# Mutating a minibinder against cytochrome c oxidase assembly factor 6

The target is cytochrome c oxidase assembly factor 6: MSAPNASQRKACWDARDELWKCLDVNKDLTSACEKHQREFEANCPAQWVKYFSKRRDFLKYKEKIEKEGYEPTEGASKL

The starting binder is: SLENMSREEKIALLSKKLKEIKKELENGEDFDIVYEKAEKIMFEFLQVVKGPTDIEMQELMDKFNKLLEKYQ

In silico complex, binder last:
């Protein structure tokens, strides 16, 4: 019972890692990593695909904010 | 339900559940069982996260992920 869940879980998280490595090398160019994306989606339950995709989006957003400064709210000042 | 809670209440609840999951893992509970519990919590809260600007919620969700990575 637990062994099949562990194996399925490993396949999903490993496929995520391989996709993220490909994206890192290719500067997030998704067209360069389409096979990795398909493997990720094939090996992970849909909700984990959504979760990990949103986690990567969050990390990329956070990186963008740090490079460009904060969101303008009160003024046009930039860092 | 979560949608009726304030943001501060959601953060407090998610933080509490993270501590509970962490304690279960530290106590050697069956990882497959704990993973399934954590999954349910993470996916429930994923539905109410507003997006990348919801920093505190996103960081707590990330802590769940890191905790599971550590023990699997």

Every structure and binding outcome here is computed; none is measured.

## 1. Binder Tyr35 and Glu69

Tyr35 lies against target Arg9 and hydrogen-bonds to Trp13 and Trp48, while Glu69 touches target Trp13 and pairs with Arg16. What does mutating tyrosine 35 and glutamate 69 to isoleucine do to predicted affinity?

It reduces it sharply, and no reliable pose emerges. Isoleucine probably cannot replace these polar contacts, though either mutation could be responsible. As after any losing step, we keep the parent sequence, our best so far.

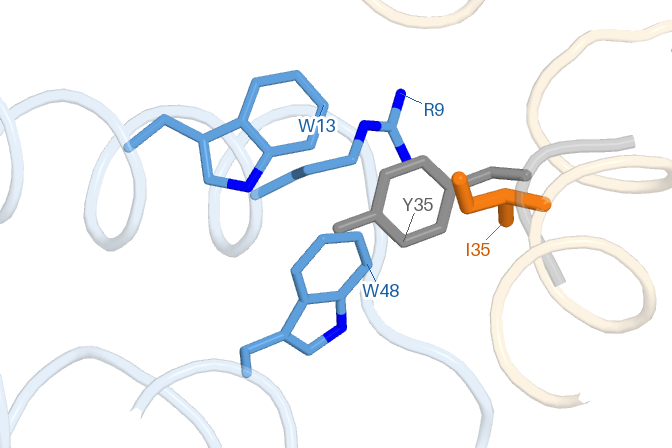
Tyrosine 35 (gray) to isoleucine (orange), with target Arg9, Trp13 and Trp48 in blue. Here and below, any dashes link polar atoms that lie close in one sampled model; only those that persist from model to model count as bonds in the text.

## 2. Binder Tyr35 and Asp62

Tyr35 hydrogen-bonds to the target's tryptophans, and Asp62 forms a salt bridge with target Arg55. Is tyrosine 35 to tryptophan, with aspartate 62 to valine, a gain or a loss?

A predicted loss. Trp35 keeps the packing without the hydrogen bonds, suggesting that tyrosine's hydroxyl matters. However, Val62 also trades its bridge for packing against target Arg55 and Phe58.

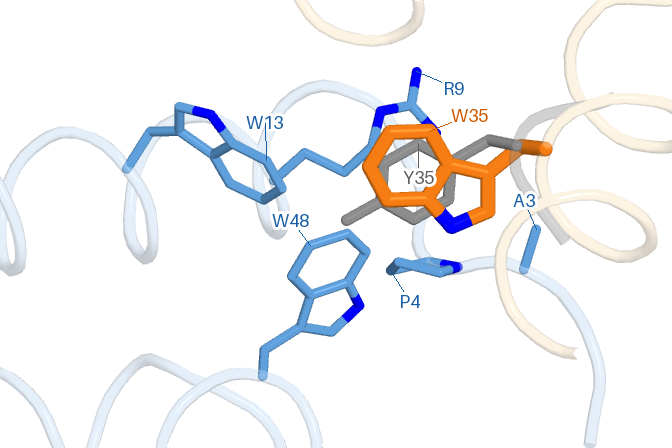
Tyrosine 35 to tryptophan, with target Arg9, Trp13 and Trp48.

## 3. Binder Thr53 and Ile55

Loop residue Thr53 rests on target Tyr61; Ile55, in helix 3, grazes target Phe58. Where does threonine 53 to serine, with isoleucine 55 to tyrosine, stand against the parent sequence?

Ahead in predicted binding, so both mutations carry forward. Ser53 makes little contact, but Tyr55 spreads across target Phe58, Tyr61 and Lys62, and its broad ring plausibly explains the gain. Binder Gln58 also gains hydrogen bonds to target Arg55, which loses its bridge to binder Asp62.

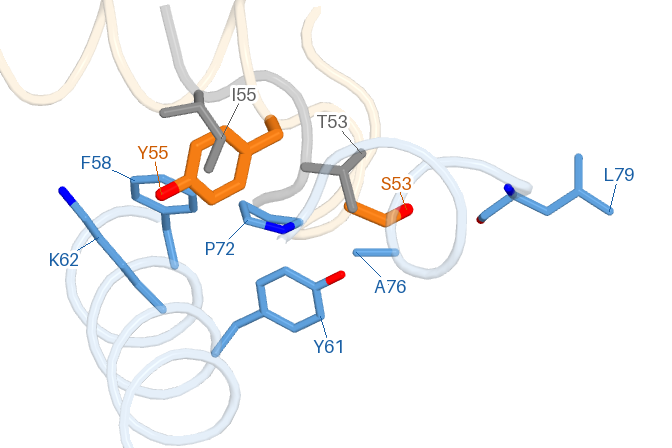
Isoleucine 55 to tyrosine and threonine 53 to serine, with target Phe58, Tyr61 and Lys62.

## 4. Binder Ser53 and Gln58

Ser53 brushes target Tyr61; Gln58 hydrogen-bonds to target Arg55 and touches Phe58. Do serine 53 to glycine and glutamine 58 to phenylalanine diminish binding?

Yes, predicted binding falls. The new ring meets target Lys54 and Phe58, but that packing apparently cannot repay the lost hydrogen bonds. Glycine may also loosen the loop.

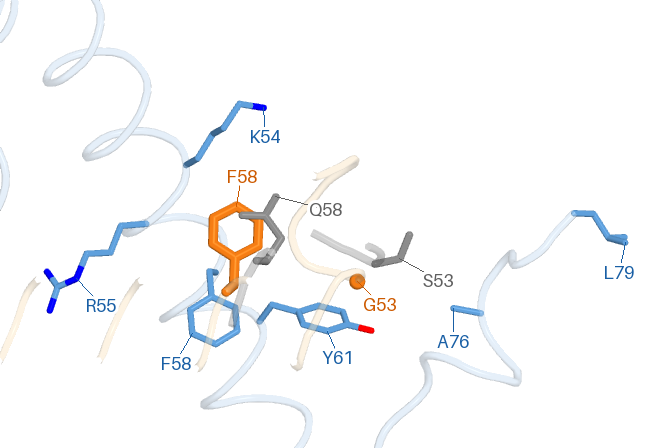
Glutamine 58 to phenylalanine and serine 53 to glycine, with target Lys54, Arg55, Phe58 and Tyr61.

## 5. Binder Phe43 and Pro52

Phe43, in helix 2, contacts target Gln47 and Trp48; loop residue Pro52 contacts target Asp57 and Tyr61. After phenylalanine 43 to isoleucine and proline 52 to glycine, does the binder hold on as well?

No, its modelled hold is much weaker. Ile43 reaches only target Gln47, and Gly52 makes no lasting contact. Lost packing and a floppier loop are likely causes.

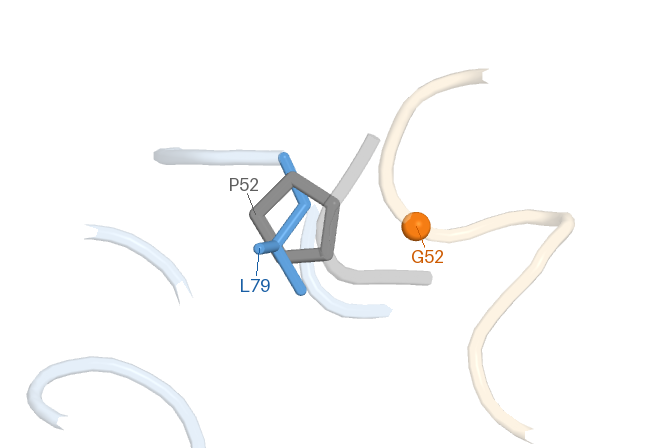
Proline 52 to glycine, with target Leu79 and the old binder overlaid on the new pose.

## 6. Binder Phe31 and Gln58

Phe31 leans on target Arg9, and Gln58 bonds to target Arg55. What do phenylalanine 31 to leucine and glutamine 58 to asparagine do to affinity?

They are predicted to reduce it. Leu31 scarcely reaches Arg9, and Asn58 touches target Phe58 without bonding to Arg55. Both replacements keep similar chemistry but seem too short.

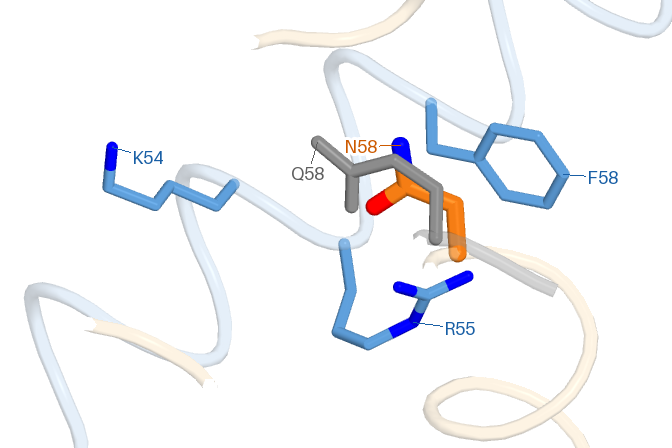
Glutamine 58 to asparagine, with target Lys54, Arg55 and Phe58.

## 7. Binder Glu39 and Phe43

Glu39 hydrogen-bonds to target Trp48, which Phe43 also touches. Is glutamate 39 to lysine, with phenylalanine 43 to tyrosine, a gain or a loss?

A large predicted loss, with no dependable pose. Lysine cannot accept a hydrogen bond from tryptophan's ring NH, which may explain it, though Tyr43 could contribute.

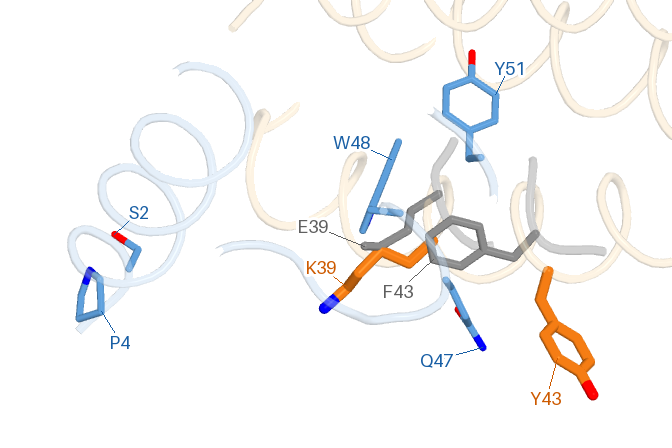
Phenylalanine 43 to tyrosine and glutamate 39 to lysine, with target Gln47, Trp48 and Tyr51.

## 8. Binder Phe43 and Phe64

Phe43 sits against target Gln47 and Trp48, while Phe64 skims target Tyr51. Where does mutating phenylalanines 43 and 64 to histidine leave us?

Far behind the parent sequence in predicted binding, and without a trustworthy pose. The more polar rings may weaken packing at the interface or within the binder.

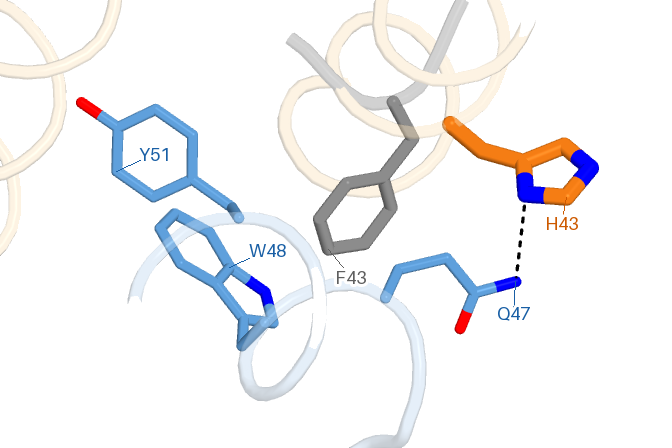
Phenylalanine 43 to histidine, with target Gln47, Trp48 and Tyr51.

## 9. Binder Ile33 and Glu39

Ile33 has no regular target partner, whereas Glu39 bonds to target Trp48. Is binding diminished by isoleucine 33 to glutamate and glutamate 39 to methionine?

Yes, greatly, in the prediction. Met39 touches Trp48 without hydrogen-bonding, again suggesting that this spot needs a good acceptor. Glu33 stays off the target but might disturb the binder's fold.

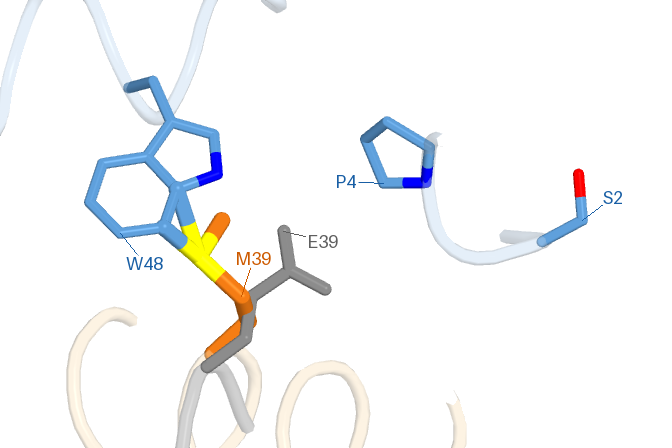
Glutamate 39 to methionine, with target Ser2, Pro4 and Trp48.

## 10. Binder Phe31 and Glu36

Phe31 contacts target Arg9, and Glu36 contacts target Ala3. Does the binder hold on as well with phenylalanine 31 to histidine and glutamate 36 to arginine?

No, it is expected to hold far less well. Arg36 still touches Ala3, but His31 loses Arg9. That lost packing, or added positive charge near the target's arginine, may be responsible.

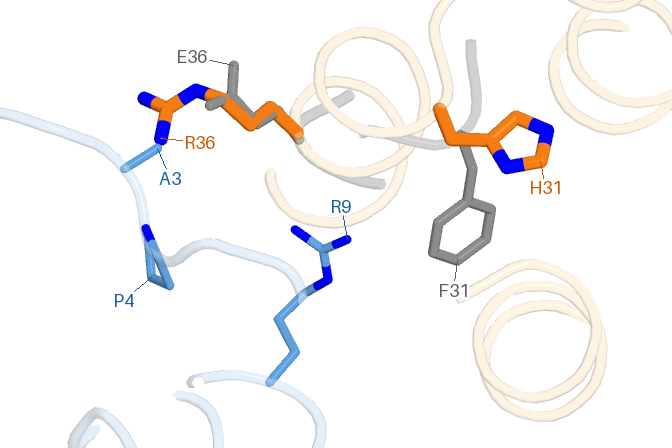
Glutamate 36 to arginine and phenylalanine 31 to histidine, with target Ala3, Pro4 and Arg9.

## 11. Binder Glu39 and Ser53

Glu39 bonds to target Trp48, and Ser53 lightly touches target Tyr61 and Ser77. What does mutating glutamate 39 and serine 53 to tryptophan do to affinity?

Computed affinity drops steeply, and no convincing pose remains. Tryptophan removes the acceptor at position 39, and either bulky ring might crowd the interface.

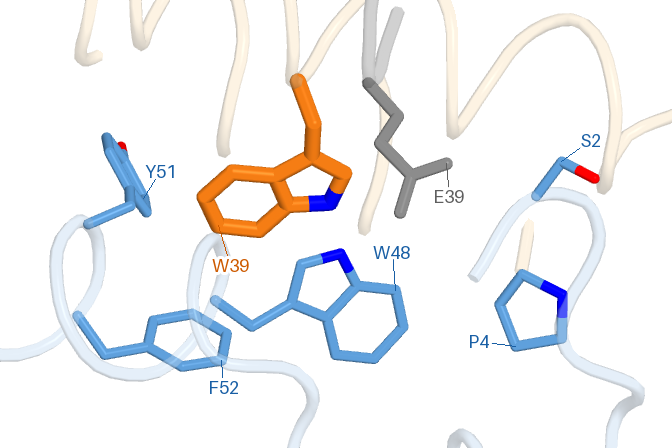
Glutamate 39 to tryptophan, with target Trp48, Tyr51 and Phe52.

## 12. Binder Phe43 and Leu46

Phe43 meets target Gln47 and Trp48; Leu46 meets target Lys50, Tyr51 and Lys54. Is phenylalanine 43 to methionine, with leucine 46 to asparagine, a gain or a loss?

A predicted gain, and both mutations join the parent sequence. Met43 keeps the old partners and adds target Tyr51. Asn46 touches target Tyr51 and Lys54, and both it and binder Val49 gain backbone hydrogen bonds with Lys54. A flexible hydrophobe beside a small polar residue seems to fit better, though neither earns the credit alone.

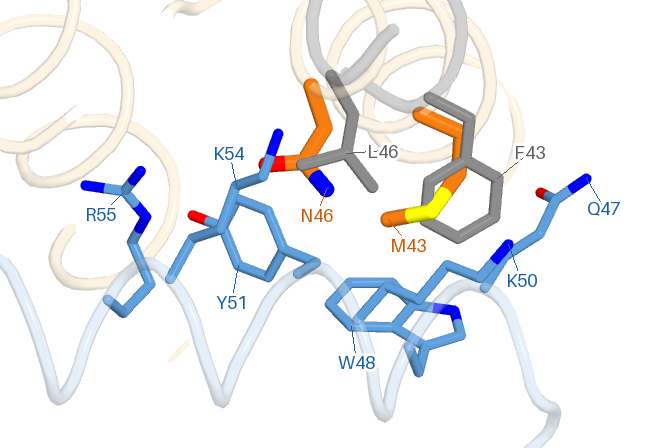
Leucine 46 to asparagine and phenylalanine 43 to methionine, with target Gln47, Trp48, Tyr51 and Lys54.

## 13. Binder Val49 and Gln58

Loop residue Val49 nestles against target Lys54, and Gln58 bonds to target Arg55. Where does valine 49 to alanine, with glutamine 58 to histidine, stand against the parent sequence?

Far behind, by prediction. Ala49 keeps the backbone bond but loses the packing, and His58 touches target Phe58 without bonding to Arg55. Both losses probably matter.

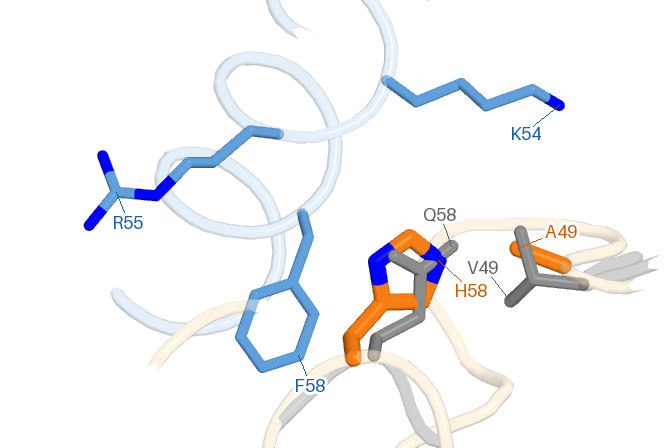
Glutamine 58 to histidine and valine 49 to alanine, with target Lys54, Arg55 and Phe58.

## 14. Binder Asn46 and Gln72

Asn46 engages target Tyr51 and Lys54; terminal Gln72 bonds to target Arg9 and touches Trp13. Do asparagine 46 to tryptophan and glutamine 72 to tyrosine diminish binding?

Yes, modelled binding is much weaker, even though Tyr72 finds hydrogen bonds to target Asp14 and Asp17. Trp46 loses the backbone bond with Lys54, and binder Gln58 loses its bonds to target Arg55. The added bulk may shift the helices.

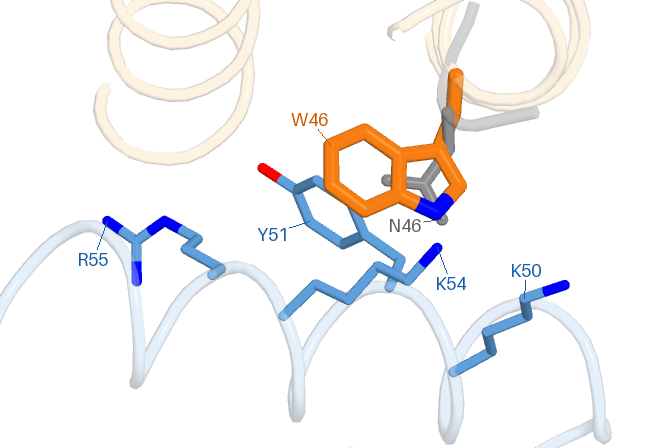
Asparagine 46 to tryptophan, with target Lys50, Tyr51, Lys54 and Arg55.

## 15. Binder Glu39 and Val49

Glu39 bonds to target Trp48, and Val49 to target Lys54. After glutamate 39 to tyrosine and valine 49 to glutamate, does the binder hold on as well?

No, its predicted grip is far poorer, and the pose is too uncertain to read. Losing Glu39 is again a suspect, though it never changes alone.

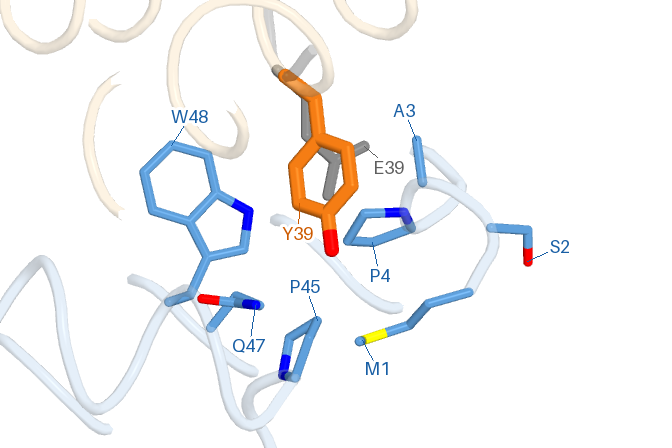
Glutamate 39 to tyrosine, with target Pro4, Pro45, Gln47 and Trp48.

## 16. Binder Asp32 and Gln58

Asp32 forms a salt bridge with target Arg9, and Gln58 bonds to target Arg55. What do aspartate 32 to arginine and glutamine 58 to leucine do to affinity?

They greatly reduce predicted affinity. Arg32 loses contact, probably repelled by Arg9. Leu58 still meets target Phe58, but its side chain cannot hydrogen-bond.

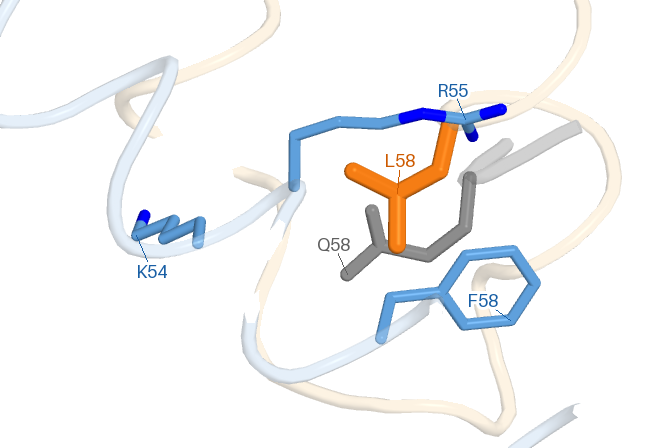
Glutamine 58 to leucine, with target Lys54, Arg55 and Phe58.

## 17. Binder Ser53 and Gln58

Ser53 still grazes target Tyr61, and Gln58 still bonds to target Arg55. In the present parent sequence, is serine 53 to glycine, with glutamine 58 to phenylalanine, a gain or a loss?

A large predicted loss. Gly53 makes no stable contact, and the new ring lies against target Lys54 and Phe58. As in step 4, packing seems a poor substitute for glutamine's hydrogen bonds.

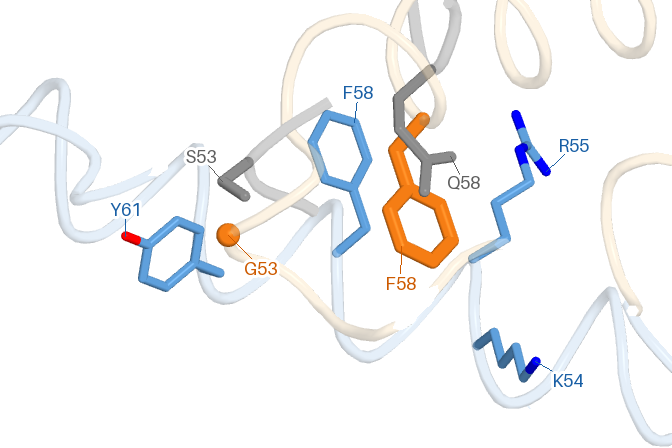
Glutamine 58 to phenylalanine and serine 53 to glycine, with target Lys54, Arg55, Phe58 and Tyr61.

## What does this target want?

The best design comes from step 12 and is predicted to bind far better than the start. It carries phenylalanine 43 to methionine, leucine 46 to asparagine, threonine 53 to serine and isoleucine 55 to tyrosine.

Its sequence is: SLENMSREEKIALLSKKLKEIKKELENGEDFDIVYEKAEKIMMEFNQVVKGPSDYEMQELMDKFNKLLEKYQ

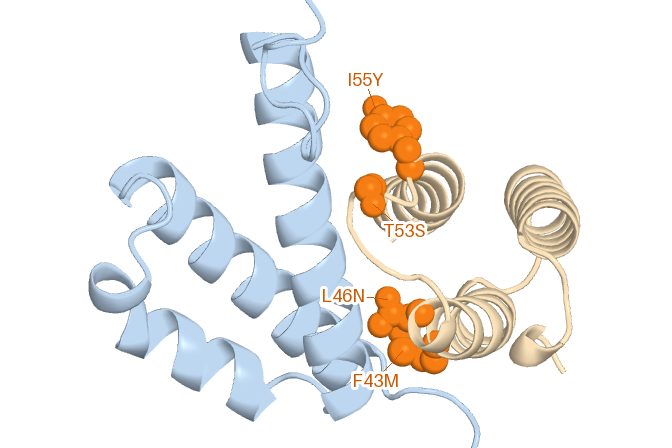
The final complex, with the target pale blue, the binder pale orange and the mutated side chains as orange spheres.

Because the mutations come in pairs, preferences at single positions are inferences. On binder helix 2, the predictions favor aromatic Phe31 and acidic Asp32 beside target Arg9, Tyr35 bonding to target Trp13, and Glu39 accepting a hydrogen bond from target Trp48. Farther along, they favor flexible, hydrophobic Met43 against target Trp48 and Tyr51, then small, polar Asn46 and the loop's Val49 at target Lys54.

Beyond these, they favor rigid Pro52 and aromatic Tyr55 over target Phe58 and Tyr61, with binder Gln58 long and polar enough to bond to target Arg55. The salt bridge from binder Asp62 appears dispensable, since it returns in several losing designs.

The predictions argue against positive charge near target Arg9, glycine in the binder's contact loop, great bulk at binder position 46, and trading the hydrogen bonds of binder positions 35, 39 and 58 for packing alone.